Designing a minibinder for a Thermoprotei metal-sulfur cluster assembly factor

The binder covers a surface made of a helix, a neighboring strand and the loop that joins them. The target, a metal-sulfur cluster assembly factor from Thermoprotei, presents aromatic and charged side chains here, along with exposed backbone.

Target sequence: MVLKVVLDREQVVERVRRALSTVYDPEIPISVWDLGLVYGIDIDEDKGVVRIKMTLTAPACPLSSLILYQVQEALYRELADIKEINEVNVDIVLDPPWDPSRMTEEGRKRFKEIFGYDVAEVYARRGLPR

Starting binder, 74 residues: QVKMKFNDKARKLISLLYENKDSPEERFKKILEILLEDDDDDDDDDENLIFILRLLRKHYPKFEKYFEEYFANQ

This is the structural model for those sequences.
Amino acid sequence: MVLKVVLDREQVVERVRRALSTVYDPEIPISVWDLGLVYGIDIDEDKGVVRIKMTLTAPACPLSSLILYQVQEALYRELADIKEINEVNVDIVLDPPWDPSRMTEEGRKRFKEIFGYDVAEVYARRGLPR
Amino acid sequence: QVKMKFNDKARKLISLLYENKDSPEERFKKILEILLEDDDDDDDDDENLIFILRLLRKHYPKFEKYFEEYFANQ
């Protein structure tokens, strides 16, 4: 029996990762993906709905509209050829607040290349929560 | 919350951003044909369509005055 075509979860997650790896925070020039700003991707394969939960590095960032514009552009670019997608929702959440411990290994590597120190060393010296 | 619809009209317009083999005049004609399609969908998402048209406008600057006329009438 030939089954109905539904969203391929792995394909969509990789496309979302690829899209969001091209969108950079304007204050920390590291992608929103590698900063750990993406908290989750929920996929309803049957309805063709992709839900992305993400945050910002600061809750009142005046450049949040620019970041959201770039996120939408990247998602359209990477996902438009997947015919089973009907809708993509991006939900900006403020809780839990972002902190640098959420960076991917690649994000921490980029941070050290740009700034010359590991972000974890800053928090350890200051005693700030991770 | 941002809701992005991937309906047939949106997909057609987005594909024009990344199909760069037609002449500029052929691409603009295709944009116009898609914009003028009679859409039987009662719940037309103008915000989503306007966003996509701004992306197209960014990629086709020599047709700027036609996009200016379109947005002035919205």

The target helix runs through Y69, Y76 and A80, the loop through K83 and I85, and the strand from E87 to D91. The binder's first strand pairs with that strand, while its first and third helices meet the target helix. Below, residues numbered under 60 are the binder's and the rest are the target's. All structures and changes in binding come from computer prediction, with nothing measured at the bench. Each round edits the baseline, the best design so far.

Round 1. K5R+L55D changes K5, whose backbone hydrogen bonds to target Y76, and L55, which lies against Y69 and E73 from the third helix. The result is a large predicted loss. No reliable binding arrangement emerges. Aspartate beside E73 plausibly replaces packing with repulsion, though the two edits cannot be separated.

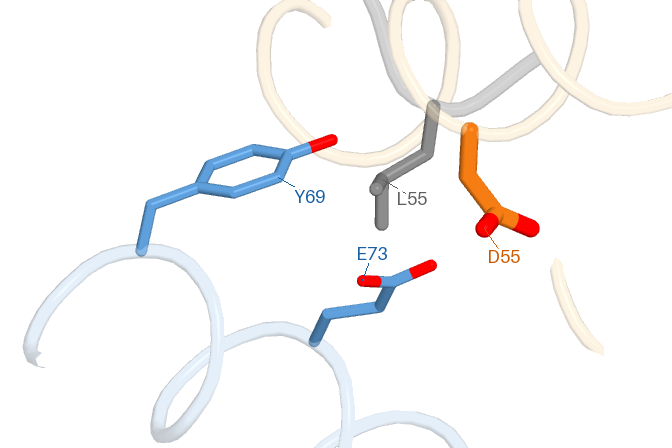
L55D beside Y69 and E73, with the old side chain gray, the new one orange and target residues blue. Dashes in these pictures mark polar contacts in a single prediction; the text counts only contacts that most of the models share.

Round 2. K5Q+R11T revisits K5, next to Y76, and replaces the first-helix arginine that hydrogen bonds to the backbone of target A80, I82, K83 and I85. The modelled interface deteriorates sharply, and the binder's placement becomes uncertain. Threonine is probably too short to reach that loop.

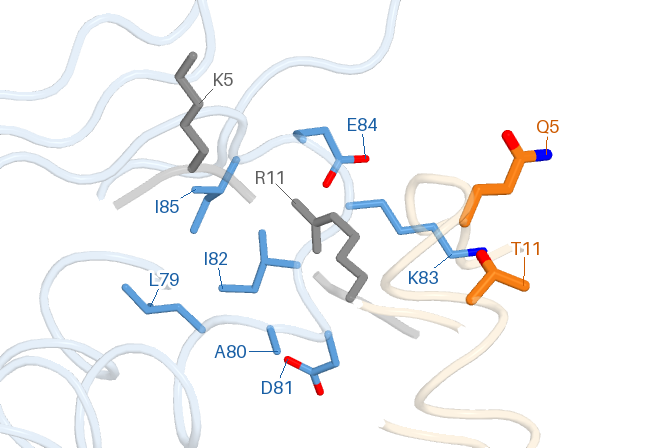
R11T+K5Q laid onto the earlier pose, near target L79 through I85.

Round 3. N48S+R57I alters the third helix, where N48 grazes target Y76 and R57 has no lasting contact. The pair is computed to be favorable and becomes the baseline. Neither new residue adds a contact, but binder K58 gains a salt bridge and H59 a hydrogen bond, both with E73. The benefit may therefore be indirect.

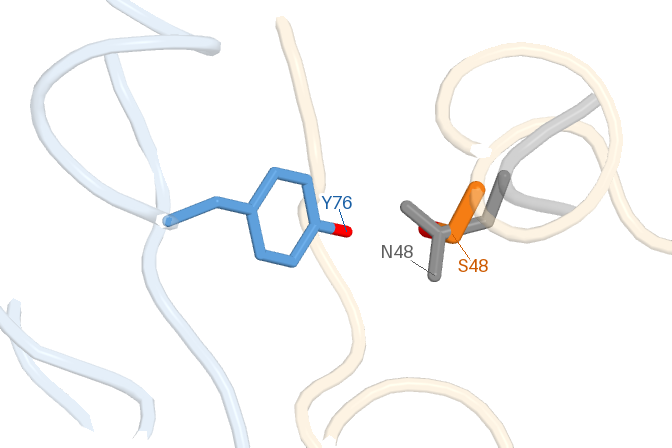
N48S next to target Y76.

Round 4. R11K+S48I exchanges the loop-binding arginine and the serine at the edge of Y76. A large predicted loss follows. Lysine bonds only to the backbone of K83 and I85, I48 still just brushes Y76, and H59 loses its bond to E73. Either the reduced loop bonding or the branched side chain at 48 could be responsible.

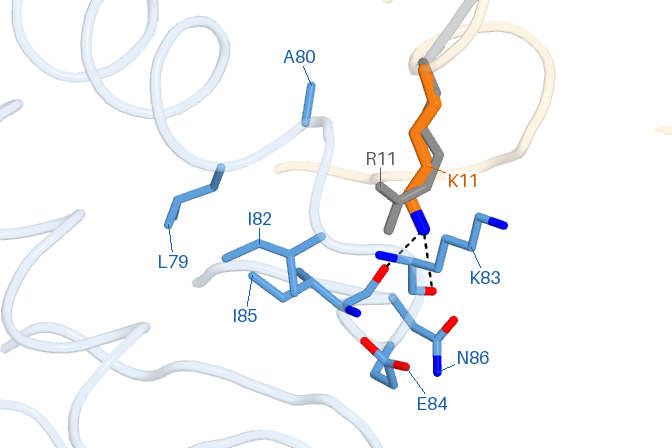
R11K at the target loop, including I82, K83 and I85.

Round 5. M4H+F6V+R11F replaces R11 at the loop and two hydrophobic residues that sit between the target's helix and strand, both touching Y76 and V88. This is computed to be strongly unfavorable. No dependable complex forms, plausibly because nonpolar packing is disturbed while phenylalanine cannot donate arginine's hydrogen bonds.

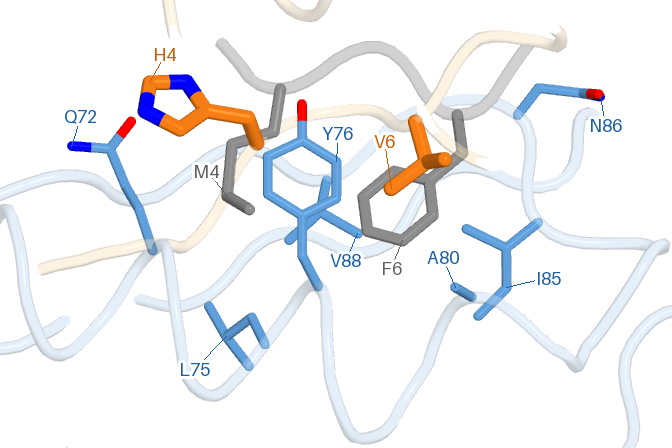
F6V+M4H laid onto the earlier pose, with target L75, Y76, I85 and V88.

Round 6. K3R+R11Q changes the strand lysine resting on target E87 and the arginine at the loop. The modelled interface deteriorates greatly. R3 forms a salt bridge with E87, but Q11 bonds only to I85, the binder shifts, and L55 leaves Y69. A new charge pair apparently cannot make up for the looser hold on the loop.

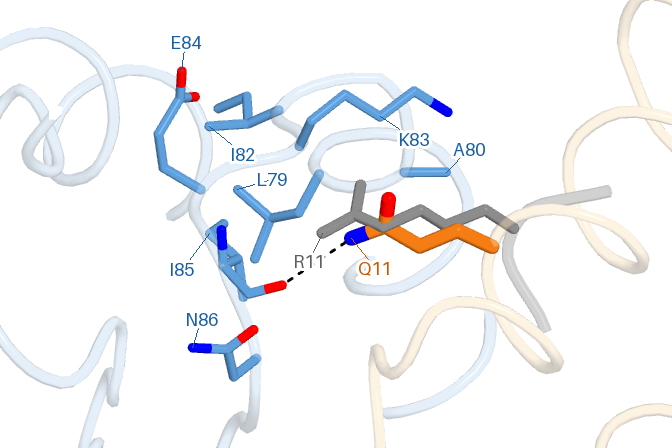
R11Q facing target A80, I82, K83 and I85.

Round 7. K3E+F51I edits K3, against E87, and the third-helix ring that spans target Y69, Q72, E73 and Y76. The outcome is a predicted loss. E3 puts a negative charge near E87, I51 retains only Q72 and Y76, and R11 loses its bond to K83. Repulsion and reduced packing may both contribute.

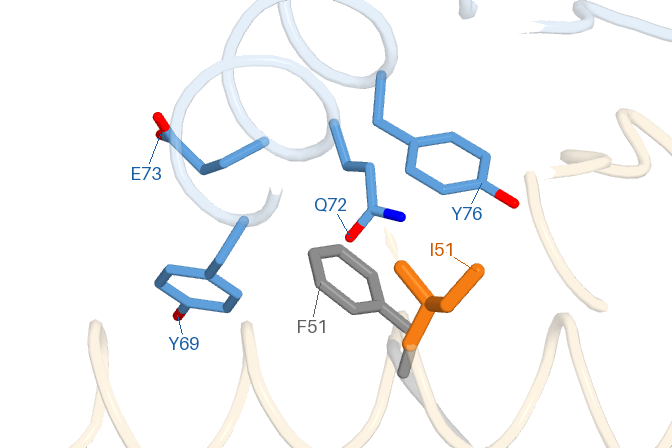
F51I against target Y69, Q72, E73 and Y76.

Round 8. V2I+F6I+K58N changes V2 near Q72, F6 in the hollow between Y76 and I85, and K58, which touches Y69 and pairs with E73. The prediction is essentially unchanged, so the baseline stays. The I6 side chain touches only A80, but I2 adds packing with L68 and V90, and N58 hydrogen bonds to Y69. These additions, with others such as a K5 salt bridge to E87, may offset the lost ring.

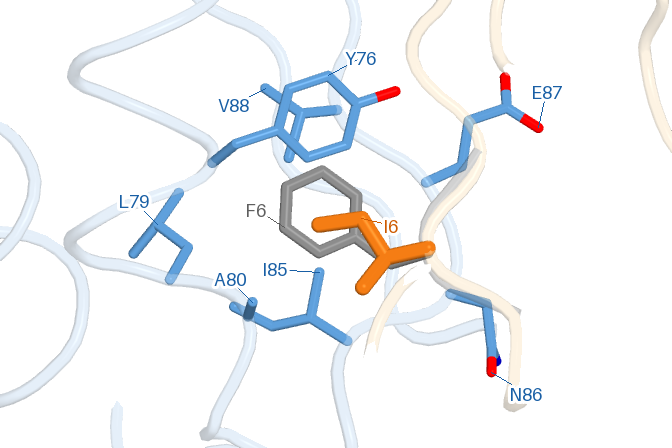
F6I among target Y76, L79, A80, I85 and V88.

Round 9. Q1S+I50Q+K58N combines the terminal Q1, which skims V90 and D91, with I50, which has no steady partner, and K58, next to Y69 and E73. The modelled interface improves, and all three edits carry forward. N58 hydrogen bonds to Y69 and R54 settles against it, while the links from 58 and 59 to E73 vanish. Closer engagement of Y69 may help, but no edit is isolated.

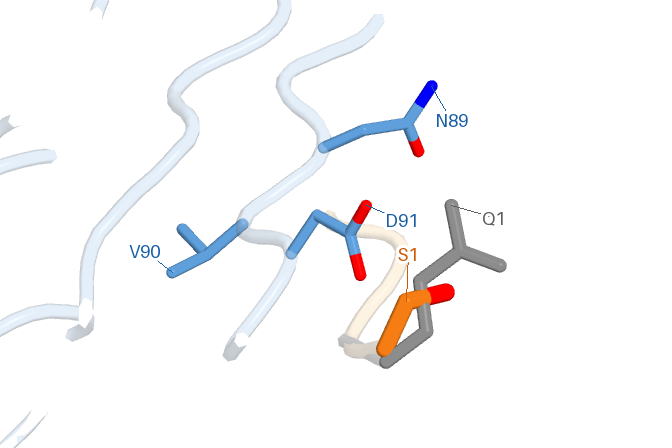
Q1S near target N89, V90 and D91.

Round 10. R11K+R54L replaces the arginines at the target loop and at Y69. The computed outcome is about level, and neither edit is kept. L54 still touches Y69, and K11 now bonds to the backbone of I82, K83 and I85. Lysine can apparently serve here, which suggests that the loss in round 4 depends on S48I or the surrounding sequence.

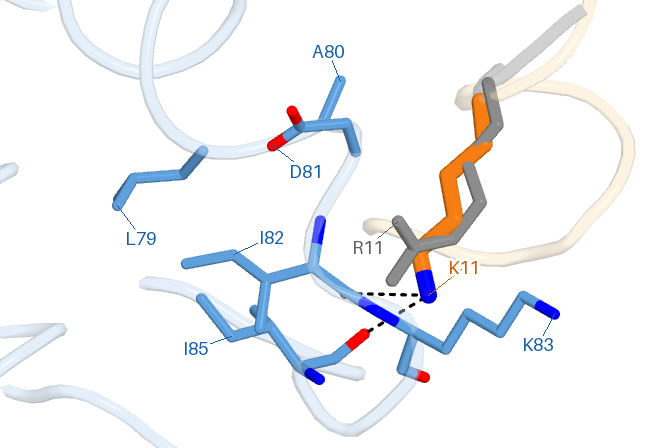
R11K alongside target A80, I82, K83 and I85.

Round 11. F6L+R11M+F51V swaps both phenylalanines that touch Y76, together with the loop-binding arginine. The predicted loss is large, leaving no trustworthy placement. Smaller side chains probably cover the helix less well, and methionine offers the loop no side-chain hydrogen bond donor.

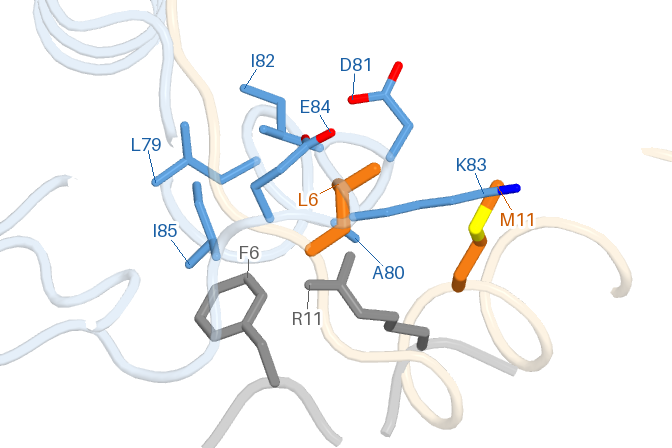
F6L+R11M laid onto the earlier pose, beside target L79 through I85.

Round 12. R11Y+S48Y+L55Y puts tyrosines at positions facing the loop, Y76, and Y69 with E73, respectively. The set is computed to be highly unfavorable. The binder has no well-defined position, perhaps because bulky rings crowd the interface and tyrosine cannot reproduce arginine's spread of hydrogen bonds.

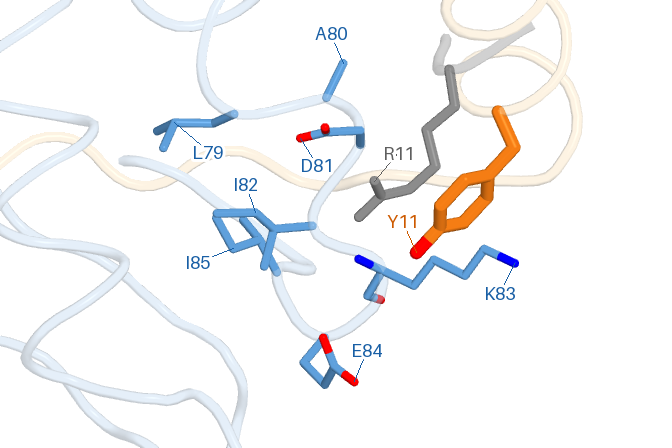
R11Y laid onto the earlier pose, with target L79 through I85.

Round 13. S1E+R11L+R54Y changes S1 on the fringe of V90 and D91, R11 at the loop, and R54 on Y69. The modelled interface deteriorates severely, and no convincing complex remains. Leucine's inability to bond with the loop is a likely cause, and glutamate near D91 may add repulsion.

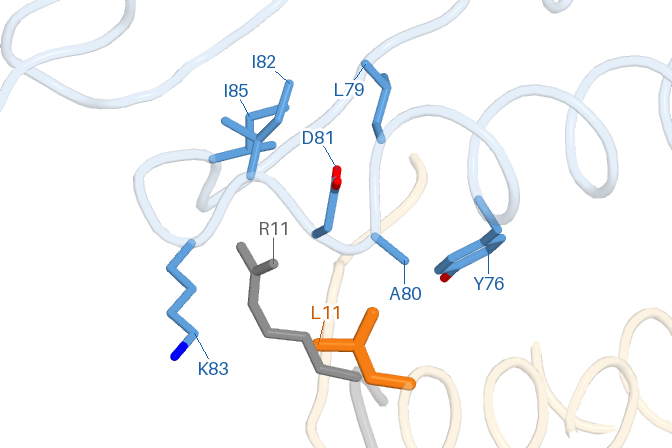
R11L near target Y76, A80, K83 and I85.

Round 14. M4A+L55I shortens the methionine touching Q72, L75, Y76 and V88 and reshapes the leucine on Y69 and E73. A predicted loss results. I55 keeps the same partners, while A4 retains its backbone bond to V88 but loses packing with L75 and V88. The emptied space is the likelier explanation.

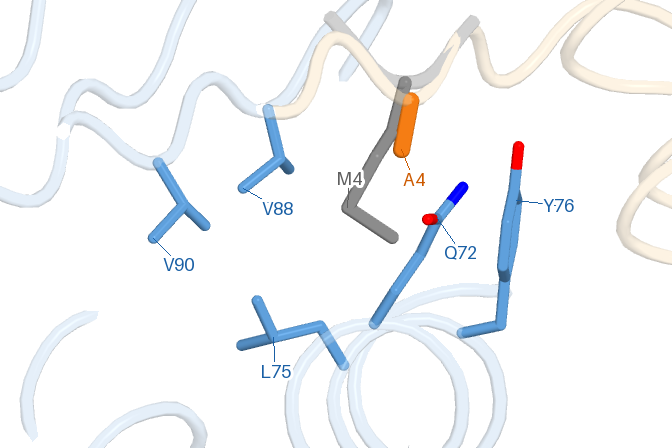
M4A among target Q72, L75, Y76 and V88.

Round 15. S1W+V2M enlarges S1, which hardly reaches V90 and D91, and V2, which touches L68 and Q72 and pairs with the V90 backbone. The combination is computed to be unfavorable. Yet W1 now rests on D91, and M2 adds packing with V90 and I92. These contacts do not explain the loss.

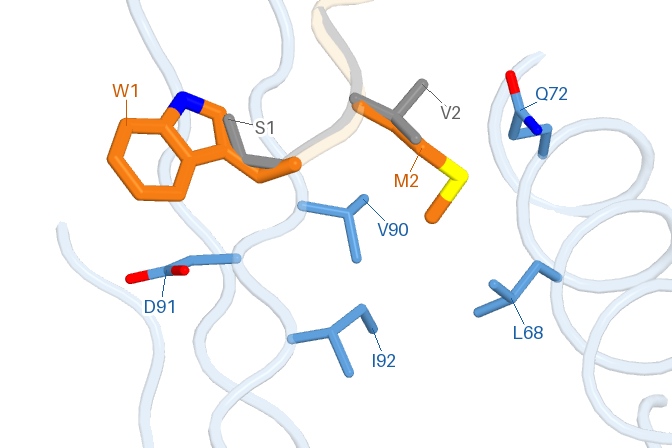
V2M+S1W with target L68, Q72, V90, D91 and I92.

Round 16. K3M+F51Y removes the charge beside E87 and adds a hydroxyl to the ring on Y69, Q72 and Y76. This brings a large predicted loss. M3 still touches E87, and Y51 adds hydrogen bonds to the backbone of Y69 and E73, but I14 parts from A80. Burying a hydroxyl may be costly, as may losing the positive charge.

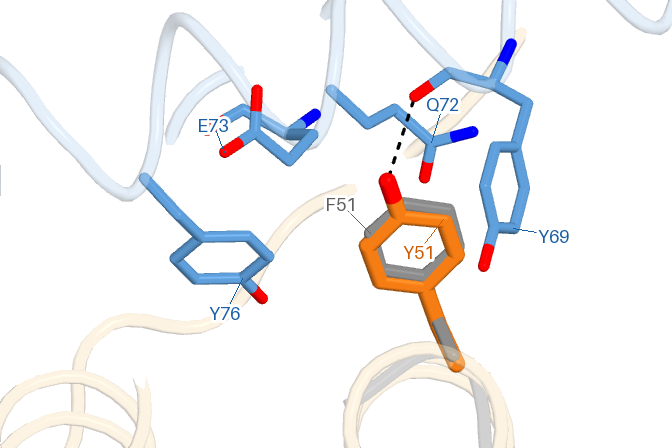
F51Y over target Y69, Q72, E73 and Y76.

Round 17. I14F+F51L enlarges first-helix I14, which touches Y76 and A80, and replaces the ring on Y69, Q72 and Y76. The modelled interface deteriorates markedly. F14 keeps both partners, but L51 no longer reaches Y69 and binder Y18 loses target R77. Extra bulk at one site and less at the other may upset how the helices fit.

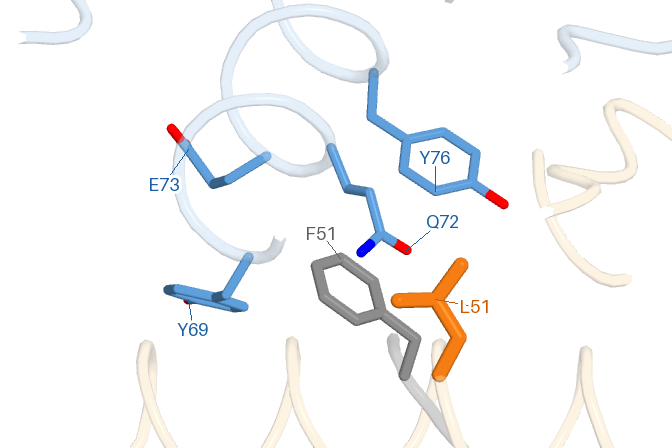
F51L beside target Y69, Q72, E73 and Y76.

Round 18. A10H+D22L+R54E edits A10 in the first helix and D22 in a loop, neither in steady contact with the target, and R54 on Y69. The outcome is a predicted gain, and the edits are kept. E54 stays against Y69, H10 and L22 remain without partners, and S48 gains a hydrogen bond to Y76. That bond may contribute, though which edit brings it about is unclear.

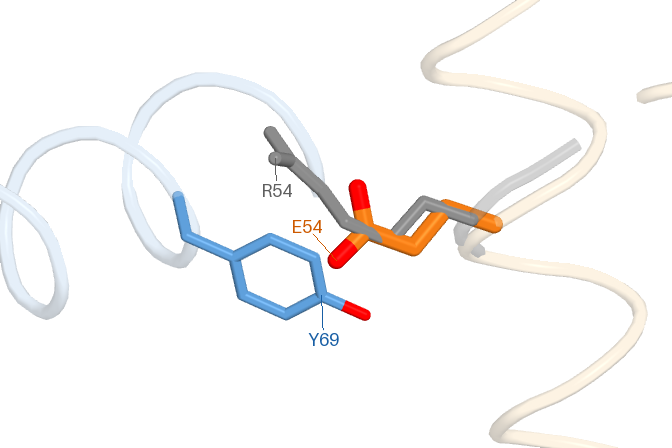
R54E next to target Y69.

The best design is the one from round 18, carrying Q1S+A10H+D22L+N48S+I50Q+R54E+R57I+K58N. It shows a large predicted gain over the start, and its interface is modelled with confidence.

Final sequence: SVKMKFNDKHRKLISLLYENKLSPEERFKKILEILLEDDDDDDDDDESLQFILELLINHYPKFEKYFEEYFANQ

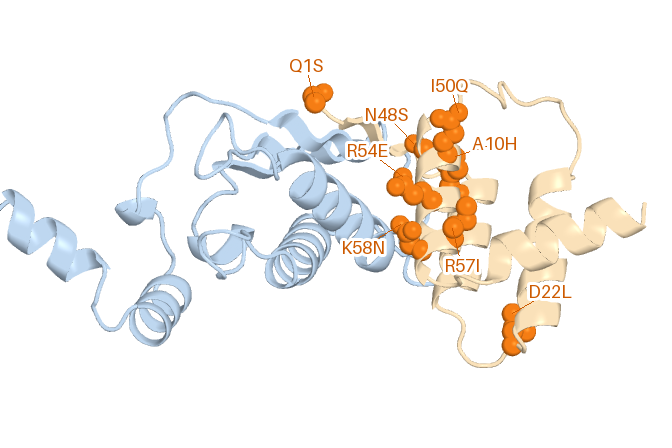
The final complex, with the target pale blue, the binder pale orange and side chains that differ from the start as orange spheres.

The predictions favor a binder that pairs its backbone with target V90, V88 and N86 through positions 2, 4 and 6, and fills the adjoining groove with hydrophobic side chains. Methionine suits 4 and phenylalanine suits 6, although isoleucine at 6 is tolerated in one combination. The target loop calls for a long, positively charged hydrogen bond donor at 11, meaning arginine or, in some settings, lysine. Along the target helix, the favored arrangement keeps phenylalanine at 51 and the aliphatic I14, I52 and L55, with the small polar S48 and N58 bonding to Y76 and Y69. Position 54 accepts varied chemistry.

The predictions discourage uncharged residues at 11, a small side chain at 4, replacement of F51, and acidic residues at 3 or 55, where they face target glutamates. Added bulk at 14, 48 or the first position also accompanies predicted losses. Since every round combines edits, each of these preferences is an inference.